The target is a bacterial DUF503 domain-containing protein.

Target sequence: MLVGTLRVELLITDAFSLKEKRFILKSIKDKLRHRYNCSIAEIDYQDKWQHSVLGVALVSNDRRFIDAVIQKVLRTILEDHRIEVIDQLIEIF

Starting binder sequence: MSKKKKLTDKEAKQLILALEAVADAEDEDDDKDAKKYAKAFTDIQFPGTEEQKKEAMKAYKKVLEEGLKKREARLKAKKKKGGKKKH

Folding the sequences together gives this model.
């Protein structure tokens, strides 16, 4: 059994309050949860307006499936012009 | 460049459940729990020494069990909605 994780570091330059940042992030997280069978949540910078780290995780016995889902998640995040991806880290355990 | 991080099946499941606990706390607007569970998730991934790893796993188990029990209680309350409630 393999665990795939994705850590995405984001800038949210249009957020001028924690409430605005969290609204934007909730929109993205809800979309990803509905489209893919993965777990997602904010794992760092919860108290920063314009900075966040999202953690994504999924379990499969197929490494190619994990990679495919992670790439789709990344593409969906990159499509959102309210945020900028400044770093990403993929690990499979 | 050691032998990379290998997780047991149990540790792998706990990592997923920790992230789900963060998500659940976020959905309930429970900021305190969201930060607590996010720290547990991070500590499992980056334990440092063997002693720190053991301690992180203990703390994580307690936190996760608490969150799961809260979830179960909510689901049970919702199940009874069919009779007279909207829970």
């Amino acid at each position: 059994m393999l665990v795939g994780t994705l850590r995405v570091e984001l800038l949210i330059t249009d957020a001028f309050s924690l409430k605005e940042k969290r609204f934007i992030l909730k929109s993205i997280k809800d979309k990803l949860r509905h489209r893919y069978n993965c777990s997602i949540a904010e794992i760092d910078y919860q108290d920063k307006w314009q900075h966040s780290v999202l953690g994504v995780a999924l379990v499969s016995n197929d490494r190619r499936f994990i990679d495919a889902v992670i790439q789709k998640v990344l593409r969906t995040i990159l499509e959102d012009h309210r945020i900028e991806v400044i770093d990403q880290l993929i690990e499979i355990f | 460049m050691s032998k990379k991080k290998k997780l047991t099946d149990k540790e792998a499941k706990q990592l997923i459940l920790a992230l789900e606990a963060v998500a659940d706390a976020e959905d309930e607007d429970d900021d305190k729990d969201a930060k607590k569970y996010a720290k547990a998730f991070t500590d499992i991934q980056f334990p440092g020494t063997e002693e720190q790893k053991k301690e992180a796993m203990k703390a994580y188990k307690k936190v996760l069990e608490e969150g799961l029990k809260k979830r179960e209680a909510r689901l049970k309350a919702k199940k009874k909605k069919g009779g007279k409630k909207k829970h």

Every structure and effect described here is computed, and none has been confirmed by experiment.

We begin with E50P, in the binder's third helix, and the predicted effect is negative. E50 has no steady contact with the target, yet the mutant cannot be placed on it with confidence. Proline may disturb the helix and so harm the interface indirectly. The starting design remains our parent sequence.

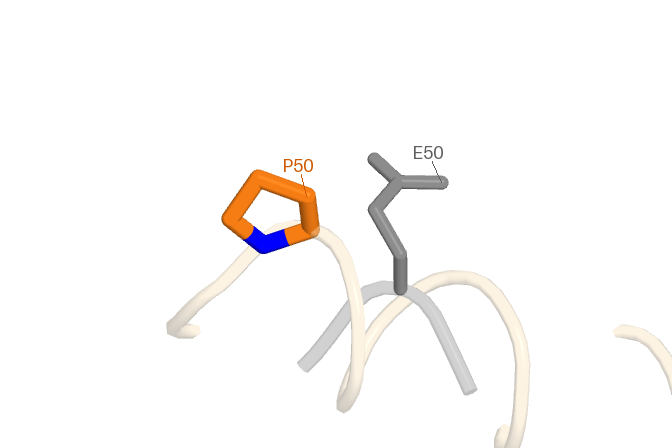
Binder mutation E50P, with the old side chain gray and the new one orange; target residues, blue in the close-ups, are too distant to appear here. Throughout, dashed lines are the polar contacts of just the one model drawn; the description keeps to bonds found in a majority of the models.

With Q45A, in the second helix, predicted affinity increases. The glutamine only grazes target T5, E91 and F93, whereas alanine settles against T5. Binder F41 and F46 now reach T5 too, and F41 adds target A57, although binder K5 leaves F93. A smaller side chain probably lets this helix lie closer to the target's strands. This mutant becomes the parent sequence.

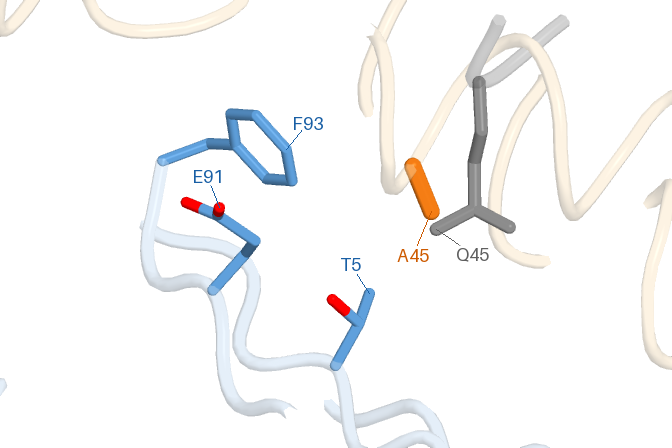
Binder mutation Q45A beside target T5, E91 and F93.

Next comes F41H/A45M, and the modelled interface deteriorates sharply. In the parent sequence, F41 lies against target T5, I43 and A57, and A45 against T5; the mutant has no reliable placement. Histidine may be too polar for this patch, or methionine too long, but we cannot separate the two.

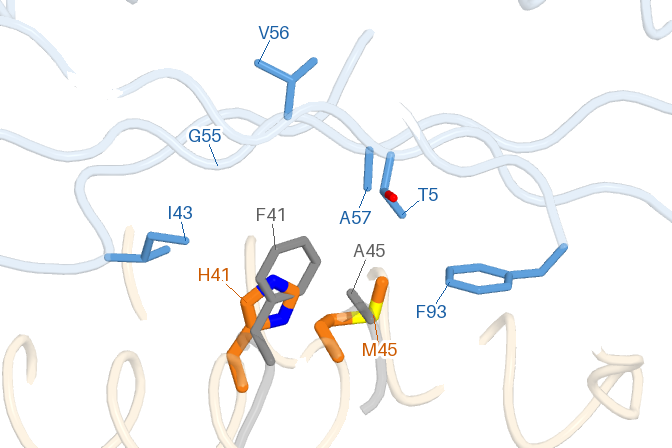
Binder mutations F41H/A45M with target T5, I43, A57 and F93.

For L19M/E26L, in the first helix, the predicted effect is strongly negative. L19 covers target S39 to A41 and G55 to A57; methionine keeps most of that, trading A57 for I43. Leucine at 26 touches target E42 but gives up the salt bridge to K29, the hydrogen bond to the E42 backbone and the contact with A41. Either mutation could be responsible.

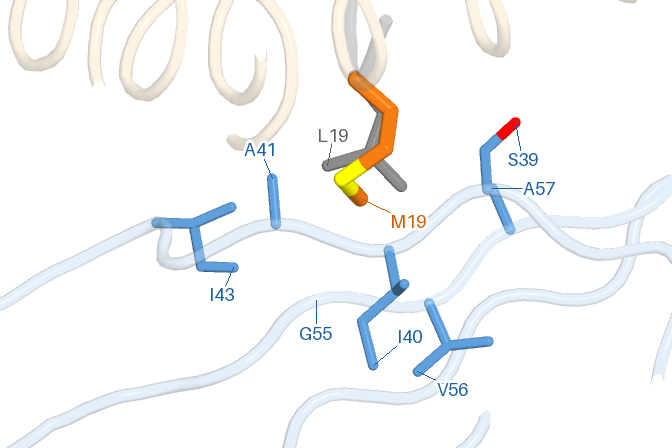
Binder mutation L19M among target S39, A41, I43 and A57.

L15I leaves predicted affinity essentially unchanged. Both isomers rest against target F93 from the first helix, so they appear to do the same hydrophobic job here. The parent sequence keeps its leucine.

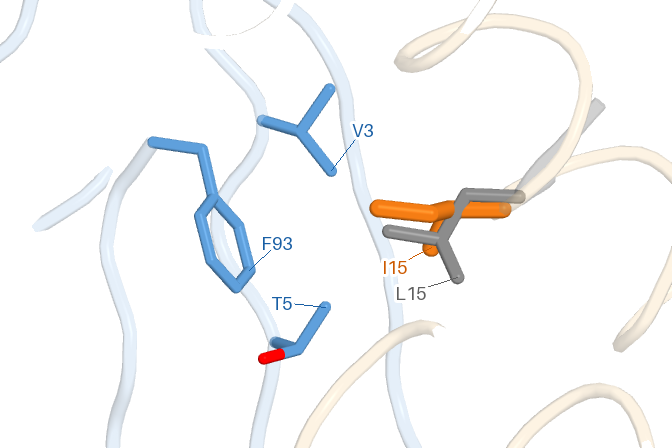
Binder mutation L15I near target V3, T5 and F93.

The predicted effect of D31E, in the second helix, is neutral as well. Aspartate forms a salt bridge with target R22, while the longer glutamate loses it and sits near the like charge of target D47. That sounds costly, so perhaps this bridge contributes little. We keep D31.

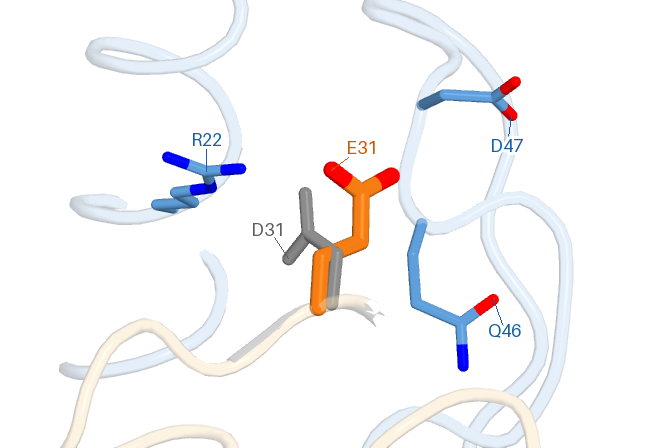
Binder mutation D31E with target R22, Q46 and D47.

Now take A45L: predicted affinity decreases steeply. Leucine contacts target F93 in place of T5, binder F41 loses T5 and A57, and binder F46 loses T5. The packing that came with alanine is undone, as we would expect if a bulky residue props the helix away from the strands.

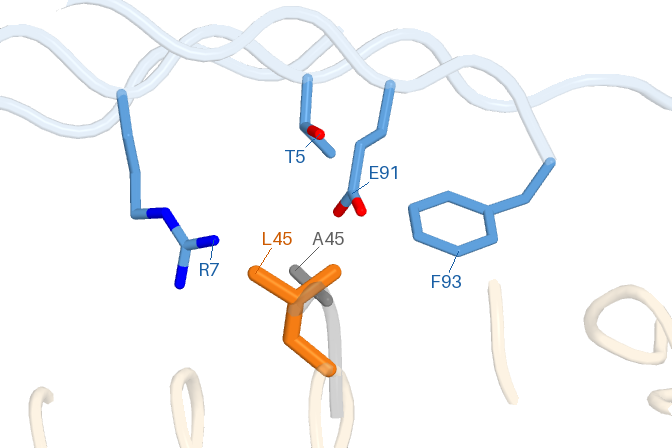
Binder mutation A45L beside target T5, R7, E91 and F93.

Reversing a charge with K35E makes no real difference to the modelled interface. In the parent sequence, this second-helix lysine only skims target Q46 and D47, and glutamate just brushes Q46. Such a loose contact with a loop seems indifferent to charge, and K35 stays.

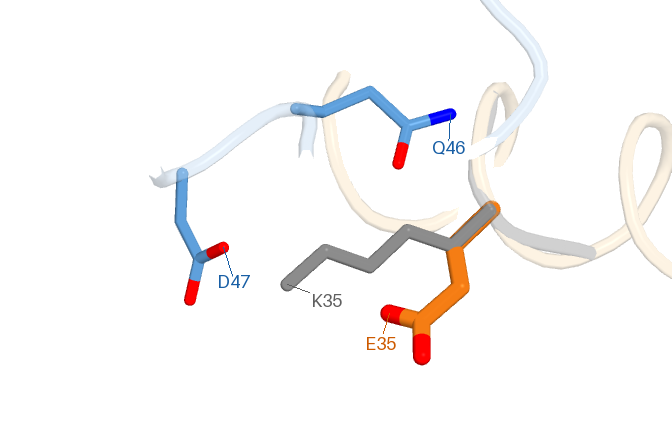
Binder mutation K35E near target Q46 and D47.

With V22I, in the first helix, the modelled interface deteriorates. Either residue sits against target A41, but in the mutant binder F41 loses target T5 and A57, even as binder K5 regains F93. The extra carbon may shift how the two helices sit on the target.

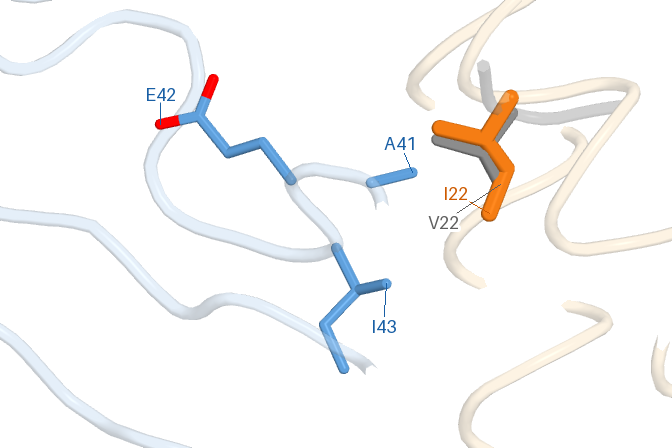
Binder mutation V22I with target A41, E42 and I43.

Predicted affinity holds steady with K35Q, which is not carried forward. Glutamine makes only glancing contact with target Q46. Positive, negative and uncharged side chains have now fared alike here, suggesting that the position matters little.

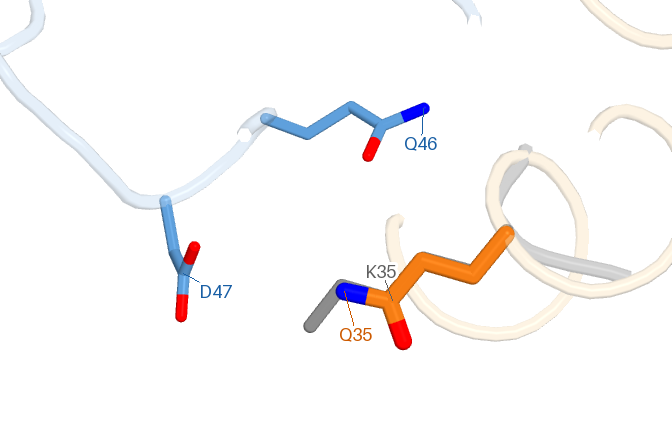
Binder mutation K35Q near target Q46 and D47.

L19F has a large negative predicted effect. Leucine fits across two target strands, over small residues such as A41, G55 and A57, and with phenylalanine no trustworthy arrangement of the complex emerges. The rigid ring is probably too large for that space, however hydrophobic it is.

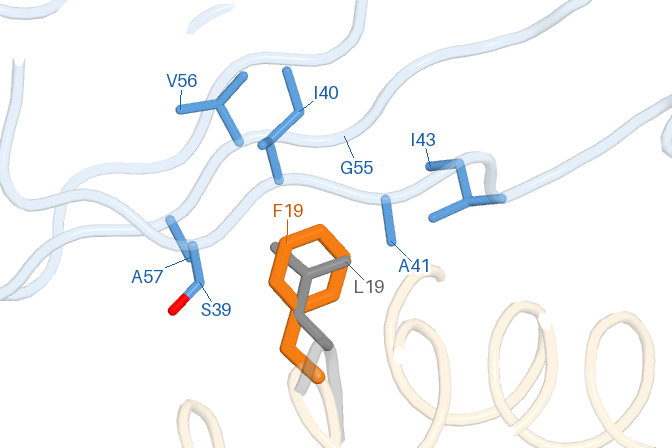
Binder mutation L19F among target S39, A41, G55 and A57.

Moving to the loop before the first helix, L7E leaves predicted affinity about where it was. Leucine touches target V3 and F93, while glutamate finds no lasting partner. Binder A12 and L15 pick up V3, which may compensate. The parent sequence is unchanged.

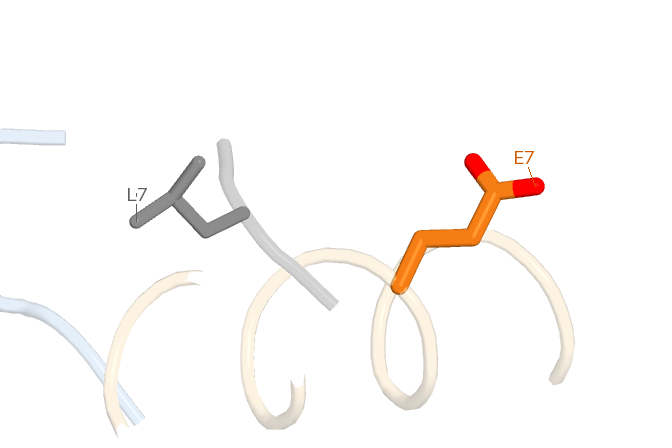
Binder mutation L7E, with the old binder overlaid on the new pose and no target residue near enough to draw.

At the same position, L7Y is also neutral in its predicted effect. Tyrosine keeps target V3 and F93, and binder L15 gains V3, but binder F41 and A45 lose T5 and F46 loses target L6. This loop position appears tolerant, and we keep leucine.

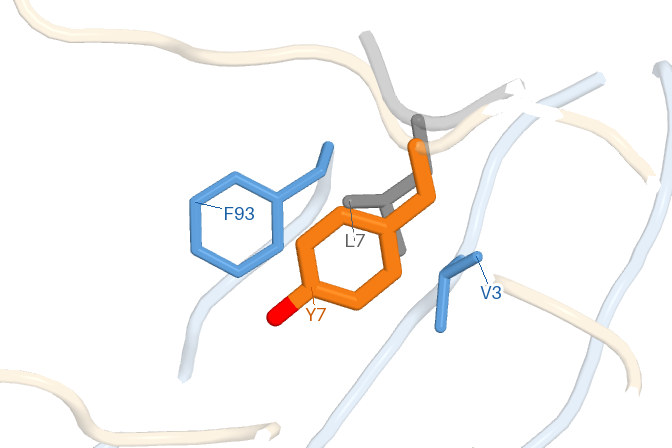
Binder mutation L7Y beside target V3 and F93.

With E20K/E26I, predicted affinity decreases greatly. Binder E20, in the first helix, hydrogen-bonds to target S39, which lysine hardly reaches. Isoleucine at 26 leans on target E42, but its side chain can neither pair with K29 nor bond to the E42 backbone. Two polar anchors go together, so we cannot apportion the loss.

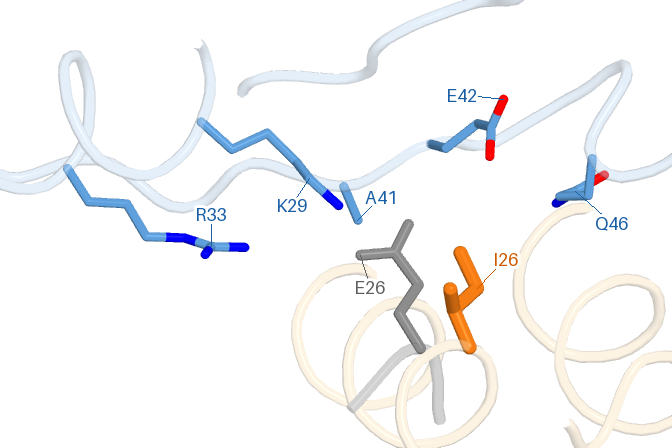
Binder mutation E26I with target K29, A41 and E42.

E26D changes that position alone, and the predicted effect is negative. Aspartate preserves the salt bridge to target K29 and stays near the like charge of E42, but loses the backbone hydrogen bond and the contact with A41. Charge alone is apparently not enough; glutamate's reach seems to matter too.

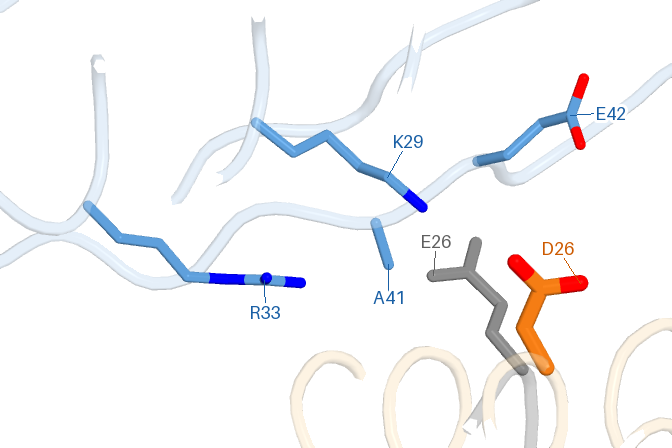
Binder mutation E26D with target K29, R33, A41 and E42.

For A45V, the modelled interface deteriorates. Valine retains target T5 and adds F93, but binder F41 and F46 both lose T5, and F46 also loses target L6. Even modest bulk seems to cost the neighbouring rings their packing, though the penalty is smaller than with leucine.

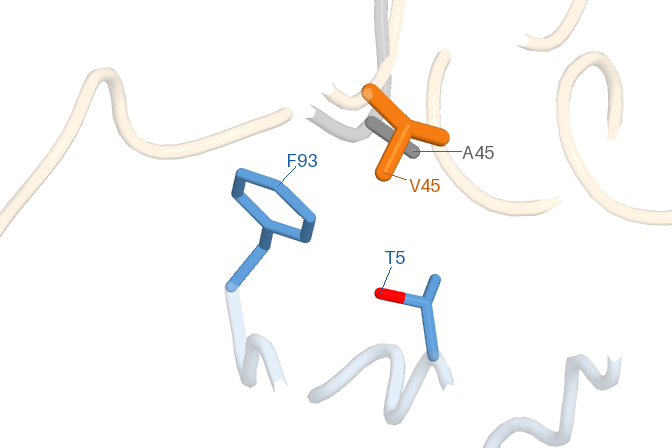
Binder mutation A45V beside target T5 and F93.

Turning to the third helix with K53M, we find that predicted affinity increases. Lysine scarcely meets target F93, whereas methionine lies against the ring, and binder K13 gains a contact with target M1. A flexible, uncharged side chain plausibly suits this aromatic surface better. The parent sequence now carries Q45A/K53M.

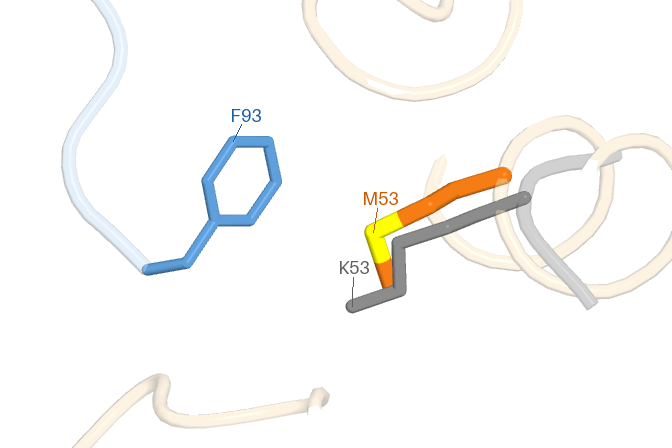
Binder mutation K53M beside target F93.

With K5F/L15I, the modelled interface improves. Phenylalanine replaces lysine against target F93, and isoleucine sits firmly on V3 and F93, which leucine only brushes in this parent sequence; binder K13 loses target M1. More hydrophobic cover around F93 is a likely reason. L15I alone was neutral in an earlier background, but K5F is never tried alone, so the gain belongs to the pair. Both are kept.

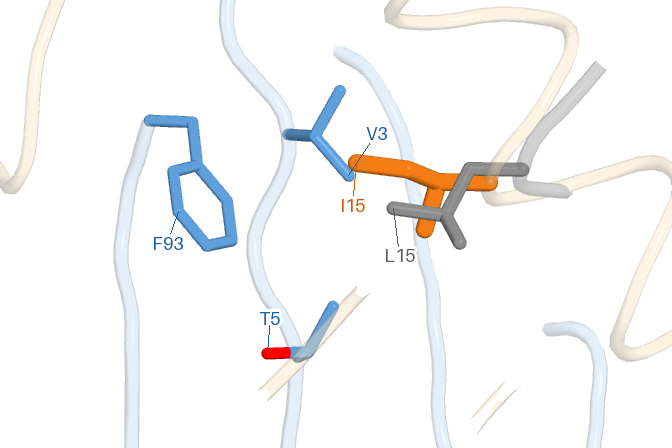
Binder mutation L15I near target V3, T5 and F93.

The best design overall is therefore K5F/L15I/Q45A/K53M. Its interface is modelled with confidence, and its predicted affinity is far above that of the starting binder.

Final binder sequence: MSKKFKLTDKEAKQIILALEAVADAEDEDDDKDAKKYAKAFTDIAFPGTEEQMKEAMKAYKKVLEEGLKKREARLKAKKKKGGKKKH

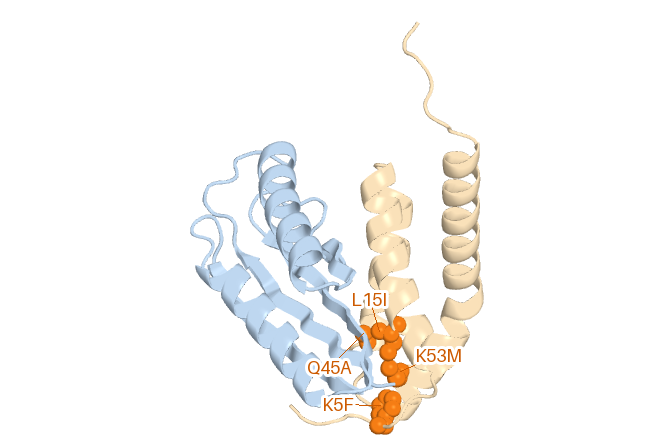
The whole final complex, with the target pale blue, the binder pale orange and side chains that differ from the start as orange spheres.

So what does this target want? The predictions favor close, carefully sized hydrophobic packing across its strands. From the binder's first helix, I16 covers target A57 to V59, L19 spans A41 and G55 to A57, and V22 meets A41. From the second, F41 covers target T5, I43 and A57, with a small alanine at 45 apparently letting F41 and F46 come close. Around target F93, the predictions favor nonpolar side chains: methionine at binder position 53, and phenylalanine at 5 together with isoleucine at 15.

They also favor keeping glutamate at binder position 26, long enough to reach both target K29 and the E42 backbone. Binder E20, bonded to target S39, is worth retaining, though it is never changed alone. Binder positions 7, 31 and 35 tolerate the substitutions tried. What the predictions argue against is extra bulk at 19, 22 or 45, a shorter acid at 26, stripping out the polar anchors, and proline at 50, even though that residue lies away from the target.